# Shaping a nanobody against a CRM domain-containing protein

The target is a CRM domain-containing protein from Desulfobacteraceae.

Target sequence: MILERENIVFLKGAQRKYLRGLAHNYNPAAFVGHKGITDSLINEINDALEACELIKVKFVDFKERKIKSMMALDIAEKTDSHLAGLIGHVAFYYRQHKDQGKRKIVLP

Starting nanobody, numbered sequentially along the chain: QVQLQESGGGLVQPGSSLRLSCAASGFDFDLFAMHWVRQAPGKGPEWVSSISPMGYKTNYATSVKGRFSISRDNPSKTLYLQMNSLRPEDSAVYYCAATQPDYNSSSDDVISYRGQGTQVTVSS

Structure prediction before any mutation:
Amino acid sequence: MILERENIVFLKGAQRKYLRGLAHNYNPAAFVGHKGITDSLINEINDALEACELIKVKFVDFKERKIKSMMALDIAEKTDSHLAGLIGHVAFYYRQHKDQGKRKIVLP
Amino acid sequence: QVQLQESGGGLVQPGSSLRLSCAASGFDFDLFAMHWVRQAPGKGPEWVSSISPMGYKTNYATSVKGRFSISRDNPSKTLYLQMNSLRPEDSAVYYCAATQPDYNSSSDDVISYRGQGTQVTVSS
Repeated sequence: MILERENIVFLKGAQRKYLRGLAHNYNPAAFVGHKGITDSLINEINDALEACELIKVKFVDFKERKIKSMMALDIAEKTDSHLAGLIGHVAFYYRQHKDQGKRKIVLP
Repeated sequence: QVQLQESGGGLVQPGSSLRLSCAASGFDFDLFAMHWVRQAPGKGPEWVSSISPMGYKTNYATSVKGRFSISRDNPSKTLYLQMNSLRPEDSAVYYCAATQPDYNSSSDDVISYRGQGTQVTVSS
């Protein structure tokens, strides 16, 4: 069965790999603490994505991978961004700037 | 063992509504994007709609936009498709499908699981 490209909810594998490589040395733009996903956190992430298009968010105080995975997906959905990876405690988010003149990242 | 069980299909007249359900078990439903795909006799599979794991993002094929509504209930592991204003061209077997990307892989996402389908026939 072939899932058509325009209907895929997630980035392509090569795009995820490219984005993770590009962000290798980035510092986290935001931290998820024991309070979890708050409106303040979502606003902070939205601001960071608007400025940078590709960011890291670090989970603090979360040990269980399923909980982190669910939270990472929830953040992507609430910020209208793409989850490009979750390595250890660090999630990678990409959101292309709507203004073409402000776009800094060209996906492969 | 993974199961996706569609239900709610039937024979209806044009203009009618149907609500399809897909009961999921054997995998972490909350981590999967879910899809409806349909296949009419003699045609290839046609994507209908998708919904993100947490349910905040939905997308629809142009042919069904405004008439169909996808939803999910993660506590009950159930995917839905509300189909309104049905047309003869909507007649098909409807399948639910699940994808889970490997976020750390360079491989493209593929459908991990697909149900057996439920028949929808729209005929006067």

Every structure here is a computed model, and every effect on binding is predicted from such models rather than measured.

## The loops facing target Lys66, Leu73 and Glu77

Trial 1 makes Asp28Tyr/Pro101Tyr in the starting design, our first reference. Asp28 in CDR1 forms a salt bridge with target Lys66, while Pro101 in CDR3 has no steady partner. Predicted binding is about the same, so neither substitution is kept. Tyr28 still lies against Lys66, and Tyr101 reaches target Phe10, Arg16, Leu73 and Leu83, hydrogen bonding to the Leu83 backbone. This extra contact brings no evident net benefit.

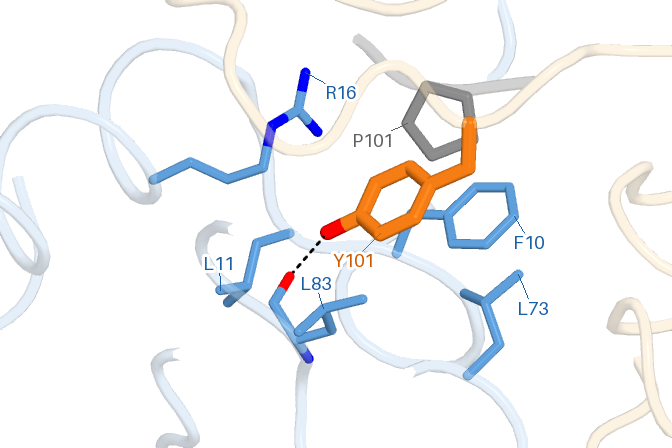
Pro101Tyr, with the old side chain in gray, the new one in orange, and target Phe10, Leu11, Arg16, Leu73 and Leu83 in blue. Only one of the repeated predictions is pictured each time, with dashes for its possible hydrogen bonds; the text follows the consensus of the predictions, so the two can differ.

Trial 2 is Met54Lys/Ser107Gln. Met54 in CDR2 rests on target Asp74 and Glu77, with a backbone hydrogen bond to the latter, and the backbone of binder Ser107 bonds to target Arg16. Predicted affinity falls, and the nanobody cannot be placed reliably. Lysine looks suited to acidic neighbours, but methionine's nonpolar packing may matter more, or Gln107 may be responsible.

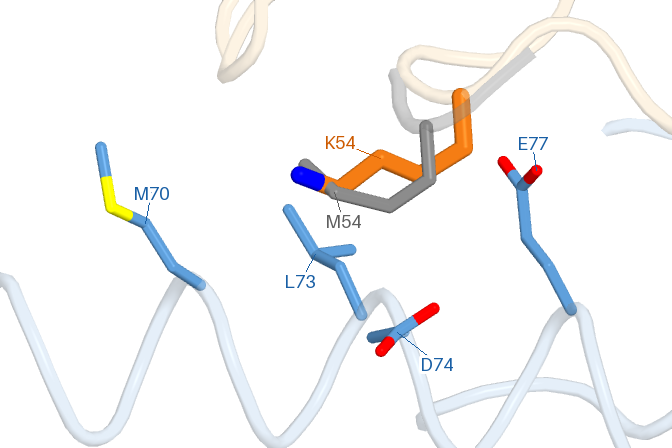
Met54Lys beside target Met70, Leu73, Asp74 and Glu77.

In trial 3, Ser52Asp/Ser107Arg replaces two serines, the first hydrogen bonded to target Glu77 and the second, through its backbone, to target Arg16. Predicted binding is much weaker, with no convincing pose. Repulsion is plausible at either site, since each substitution brings like charges together.

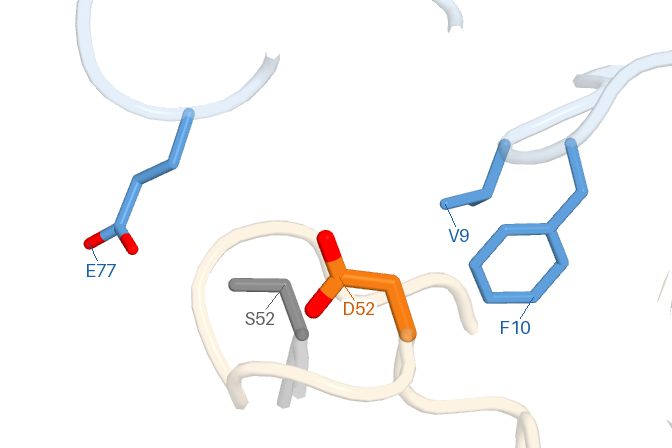
Ser52Asp with target Val9, Phe10 and Glu77.

Trial 4 introduces Leu31Tyr/Ile111Leu. Binder Leu31 sits against target Ser69 and Met70, and Ile111 against the target's N-terminal Met1 and Leu3. Predicted affinity falls sharply. No dependable complex emerges, so it is only a guess that tyrosine is too bulky for this helix face.

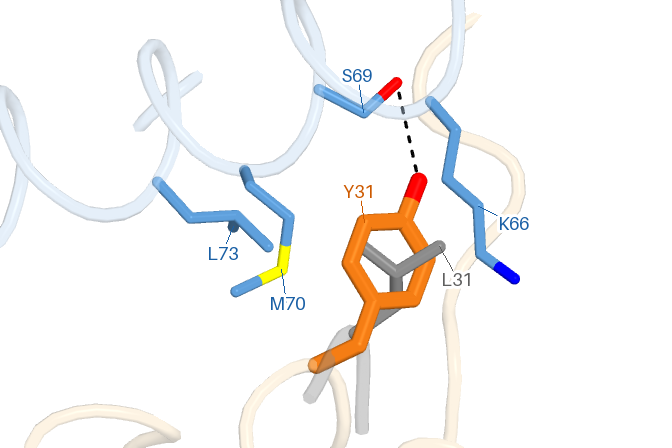
Leu31Tyr alongside target Lys66, Ser69, Met70 and Leu73.

Trial 5, Pro53Met/Met54Asn, changes adjacent CDR2 residues: the proline touches target Leu73, and the methionine Asp74 and Glu77. The result is far weaker predicted binding and an uncertain pose. Losing proline may loosen the turn that holds Glu77, while asparagine offers less nonpolar surface than methionine.

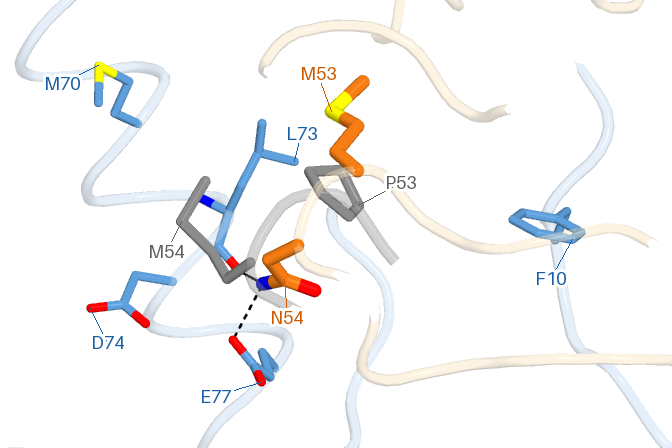
Pro53Met/Met54Asn near target Phe10, Met70, Leu73, Asp74 and Glu77.

## CDR3 along the target's Arg16 helix and Leu83 strand

Trial 6 makes the single substitution Ser106Pro. The serine lies against target Lys17 and shares a backbone hydrogen bond with target Ala14. Predicted binding is stronger, and this design becomes the reference. Pro106 only grazes target Lys17 and Arg20, while binder Lys57 gains a salt bridge to target Asp80. With so little direct contact, proline probably helps by restricting the loop's shape.

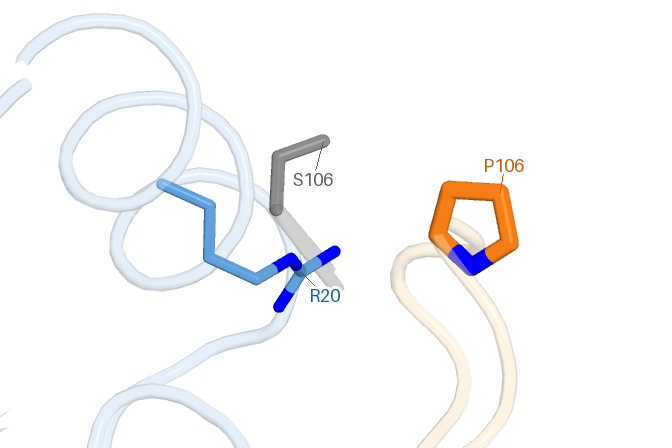
Ser106Pro near target Arg20, with the old binder laid onto the new pose.

Trial 7 is Lys57Phe/Tyr103Asn. Binder Lys57 touches target Ile8 and pairs with Asp80, while binder Tyr103 covers target Phe10, Leu83 and Gly85. Predicted affinity falls steeply, and the model finds no trustworthy placement. Removing either the charge pair or the large side chain over a nonpolar patch could account for it.

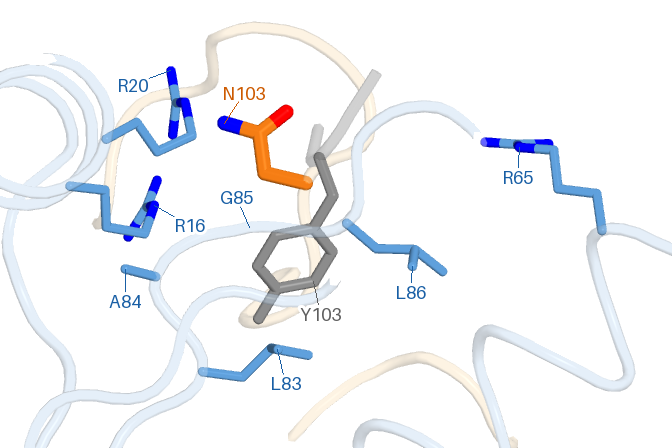
Tyr103Asn among target Arg16, Arg20, Arg65 and the strand from Leu83 to Leu86.

Trial 8 combines Ala33Leu/Ser107Gly. Binder Ala33 just brushes target Val9 and Phe10, and Ser107 has its backbone bond to target Arg16. Predicted binding comes out weaker. Leu33 settles onto Phe10 and Gly107 keeps the bond, but binder Pro101 and Tyr103 lose Phe10, and the Lys57 salt bridge disappears. Leucine may crowd out its neighbours, or glycine may slacken CDR3.

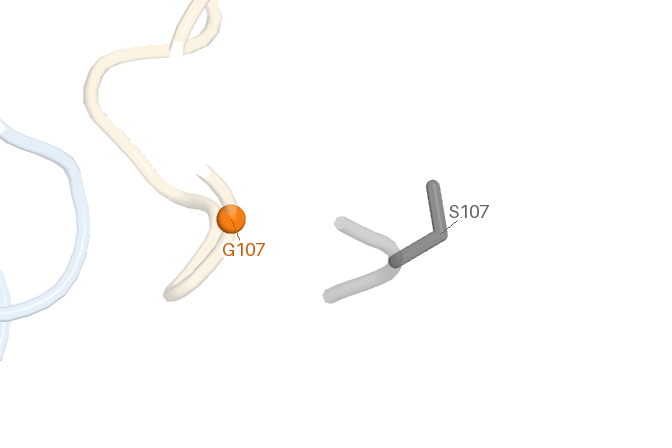
Ser107Gly, with the old binder laid onto the new pose and no target residue close enough to draw.

## Around target Ile8, Phe10 and Lys66

Trial 9 brings in Ser50His/Pro53Trp. In CDR2, Ser50 contacts target Ile8, and Pro53 contacts target Phe10 and Leu73. Predicted binding is much weaker, without a reliable pose. Either large ring could be hard to accommodate, though a second loss on replacing Pro53 suggests that its compact, rigid shape matters.

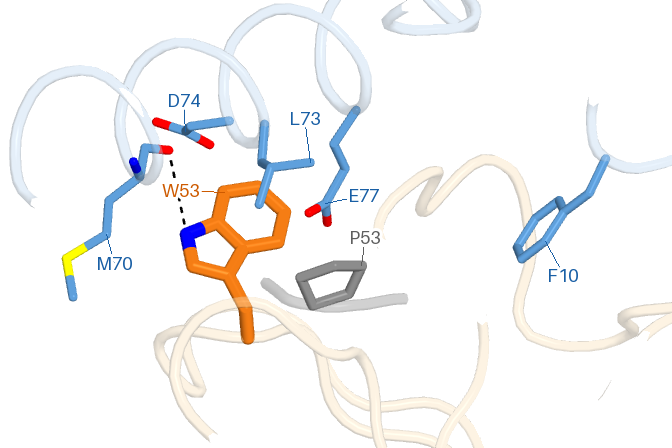
Pro53Trp with target Phe10, Met70, Leu73, Asp74 and Glu77.

Trial 10, Ser50Arg/Pro101Gly, replaces the serine on target Ile8 and the proline now resting on target Phe10. Predicted affinity hardly moves, and the reference stays. Arg50 lies across Ile8 and Phe10, close to the like charge of target Arg5, and Gly101 skims target Leu73. The nanobody shifts, gaining contacts through its His35, Trp47 and Thr62 but losing those of Tyr103 with target Phe10 and Ser107 with target Arg16. These changes may roughly cancel.

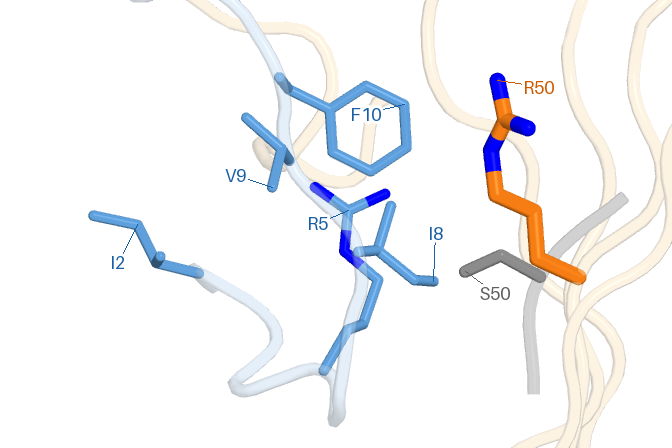
Ser50Arg beside target Ile2, Arg5, Ile8, Val9 and Phe10.

Trial 11 makes Asp28Ser alone, removing the acidic partner of target Lys66. Predicted binding is essentially unchanged, and the substitution is not carried forward. Ser28 scarcely reaches the lysine, so this salt bridge seems to contribute little, as is common where water competes for the charges.

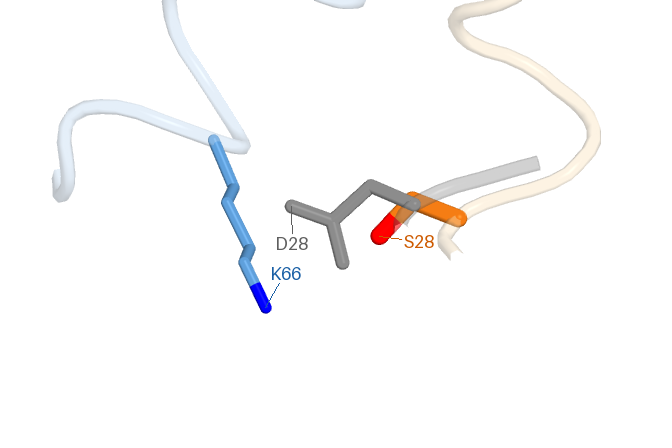
Asp28Ser opposite target Lys66.

Trial 12 is Asp28Gln/Pro101Asp, at the binder positions touching target Lys66 and Phe10 respectively. There is a large fall in predicted affinity, and no pose is credible. Since position 28 tolerates serine, Asp101 is the likelier cause. Unlike tyrosine or glycine, it would put a charge into largely nonpolar surroundings.

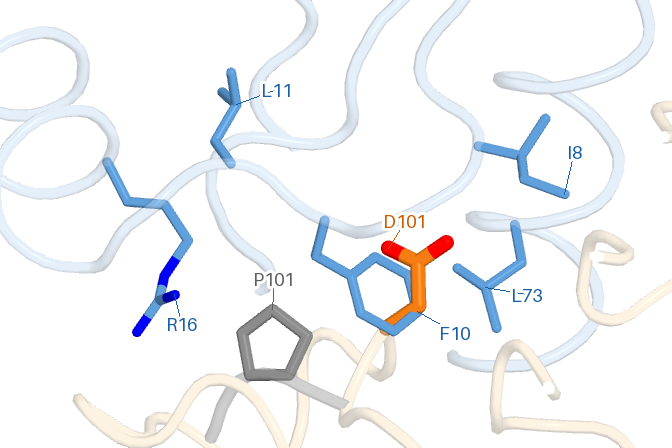
Pro101Asp, with the variant laid onto the earlier design's pose, near target Ile8, Phe10, Leu11, Arg16 and Leu73.

## The target's Leu83 strand and the acidic patch at Glu77

Trial 13 introduces Tyr103Leu/Ile111Pro. Binder Tyr103 lies on target Phe10, Leu83 and Gly85, whereas Ile111 has no lasting contact in this reference. Predicted affinity rises, and both substitutions enter the reference. Leu103 retains Leu83 and Gly85, suggesting that an aliphatic side chain can serve here. Pro111 makes no steady contact either, so the contacts do not explain the gain; a stiffer CDR3 base is one possibility.

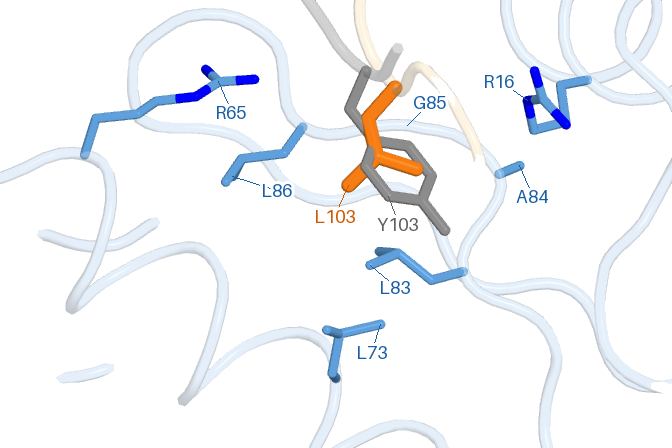
Tyr103Leu with target Arg16, Arg65, Leu73 and the strand from Leu83 to Leu86.

Trial 14 makes Gly55Asn/Leu103Tyr. The backbone of binder Gly55 bonds to target Glu77, and Leu103 sits on target Leu83 and Gly85. Predicted binding is weaker, leaving the reference in place. Asn55 adds hydrogen bonds to target Asp74 and Glu77, and Tyr103 extends to target Leu86. However, the pose shifts, taking binder Pro53 off target Phe10 and Leu73, and Asp28 no longer packs against target Lys66. The new polar bonds may come at the expense of CDR2's seating.

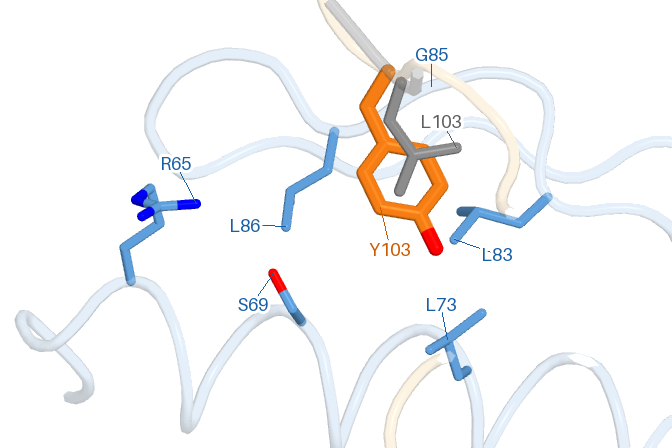
Leu103Tyr near target Arg65, Ser69, Leu73, Leu83, Gly85 and Leu86.

Trial 15 makes Thr99Ile/Leu103Tyr. Binder Thr99 touches target Leu3, and Leu103 again starts on target Leu83 and Gly85. Predicted affinity rises greatly, giving a new reference. Tyr103 now contacts target Arg16, Leu73, Leu83 and Gly85, and shares a backbone hydrogen bond with Leu86. Ile99 only brushes target Ile2 and Phe10, but binder His35 and Gln100 close onto Phe10, and Trp47 onto Ile2. Because Leu103Tyr also accompanies the loss in trial 14, its partner appears to matter, with isoleucine perhaps favoring a closer fit to the target's nonpolar N-terminal segment.

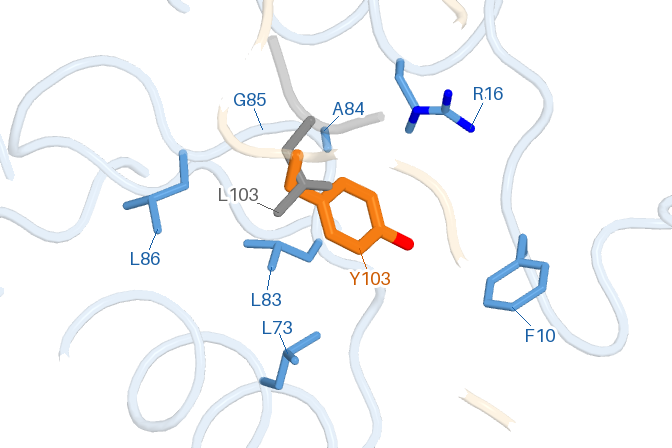
Leu103Tyr among target Phe10, Arg16, Leu73 and the strand from Leu83 to Leu86.

Trial 16 is Lys57His/Ile99Val. Binder Lys57 lies along target Glu77 and pairs with Asp80, while Ile99 lightly touches target Ile2 and Phe10. Predicted binding is far weaker, and the pair is dropped. His57 stays on Glu77 and bonds to its backbone but lacks the salt bridge. Val99 contacts Phe10, while binder Gln100, Pro101 and Asn104 lose target Phe10, Arg16 and Arg65 respectively. The shorter, mostly neutral histidine and a resettled CDR3 could both contribute.

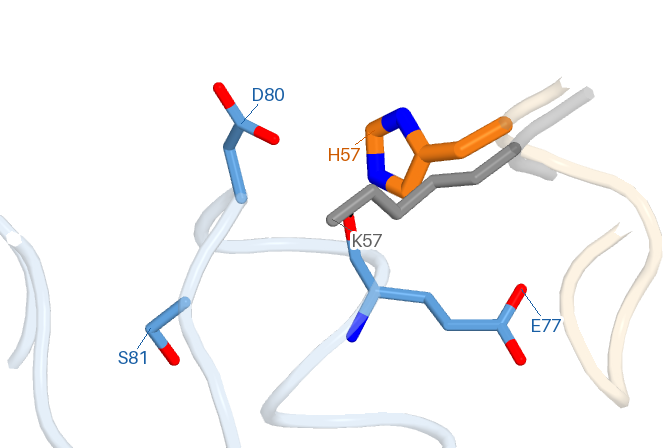
Lys57His beside target Glu77, Asp80 and Ser81.

## The whole interface

The best design comes from trial 15. It differs from the start by Thr99Ile/Ser106Pro/Ile111Pro, with a confidently modelled interface and much stronger predicted binding.

Final sequence: QVQLQESGGGLVQPGSSLRLSCAASGFDFDLFAMHWVRQAPGKGPEWVSSISPMGYKTNYATSVKGRFSISRDNPSKTLYLQMNSLRPEDSAVYYCAAIQPDYNSPSDDVPSYRGQGTQVTVSS

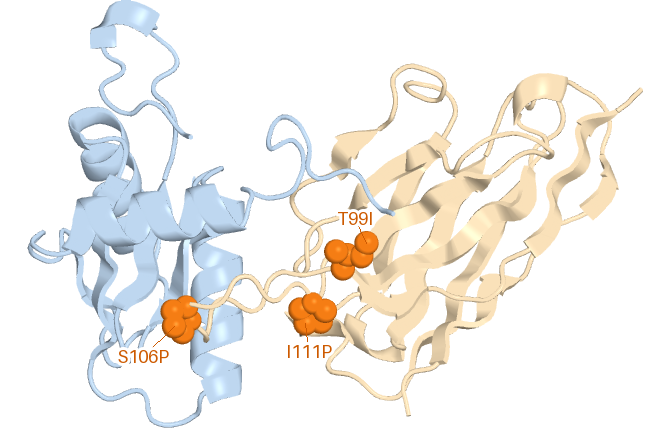
The final complex, with the target in pale blue, the binder in pale orange and the side chains that differ from the start as orange spheres.

The predictions favor a CDR2 that holds target Glu77 through the Ser52 hydroxyl and the backbone of residues 54 to 56. Compact Pro53 and nonpolar Met54 cover the adjoining helix, and the long, positive Lys57 reaches target Asp80. Binder Leu31 covers target Met70, while Ala33, His35, Gln100 and Pro101 surround target Phe10.

In CDR3, they favor a large hydrophobic side chain at 103, tyrosine or leucine, over target Leu83 and Gly85, along with isoleucine at 99 and prolines at 106 and 111. Of the retained substitutions, only Ser106Pro is tested alone.

Though the evidence comes from paired substitutions, the predictions argue against acids at binder positions 52 and 101, bulkier residues at 31, 33 and 53, a small polar residue at 103, and replacing Met54, Gly55, Lys57 or Ser107. The charge at 28 appears dispensable. Added contacts alone do not ensure higher predicted affinity, which seems to depend more on loops that sit well together.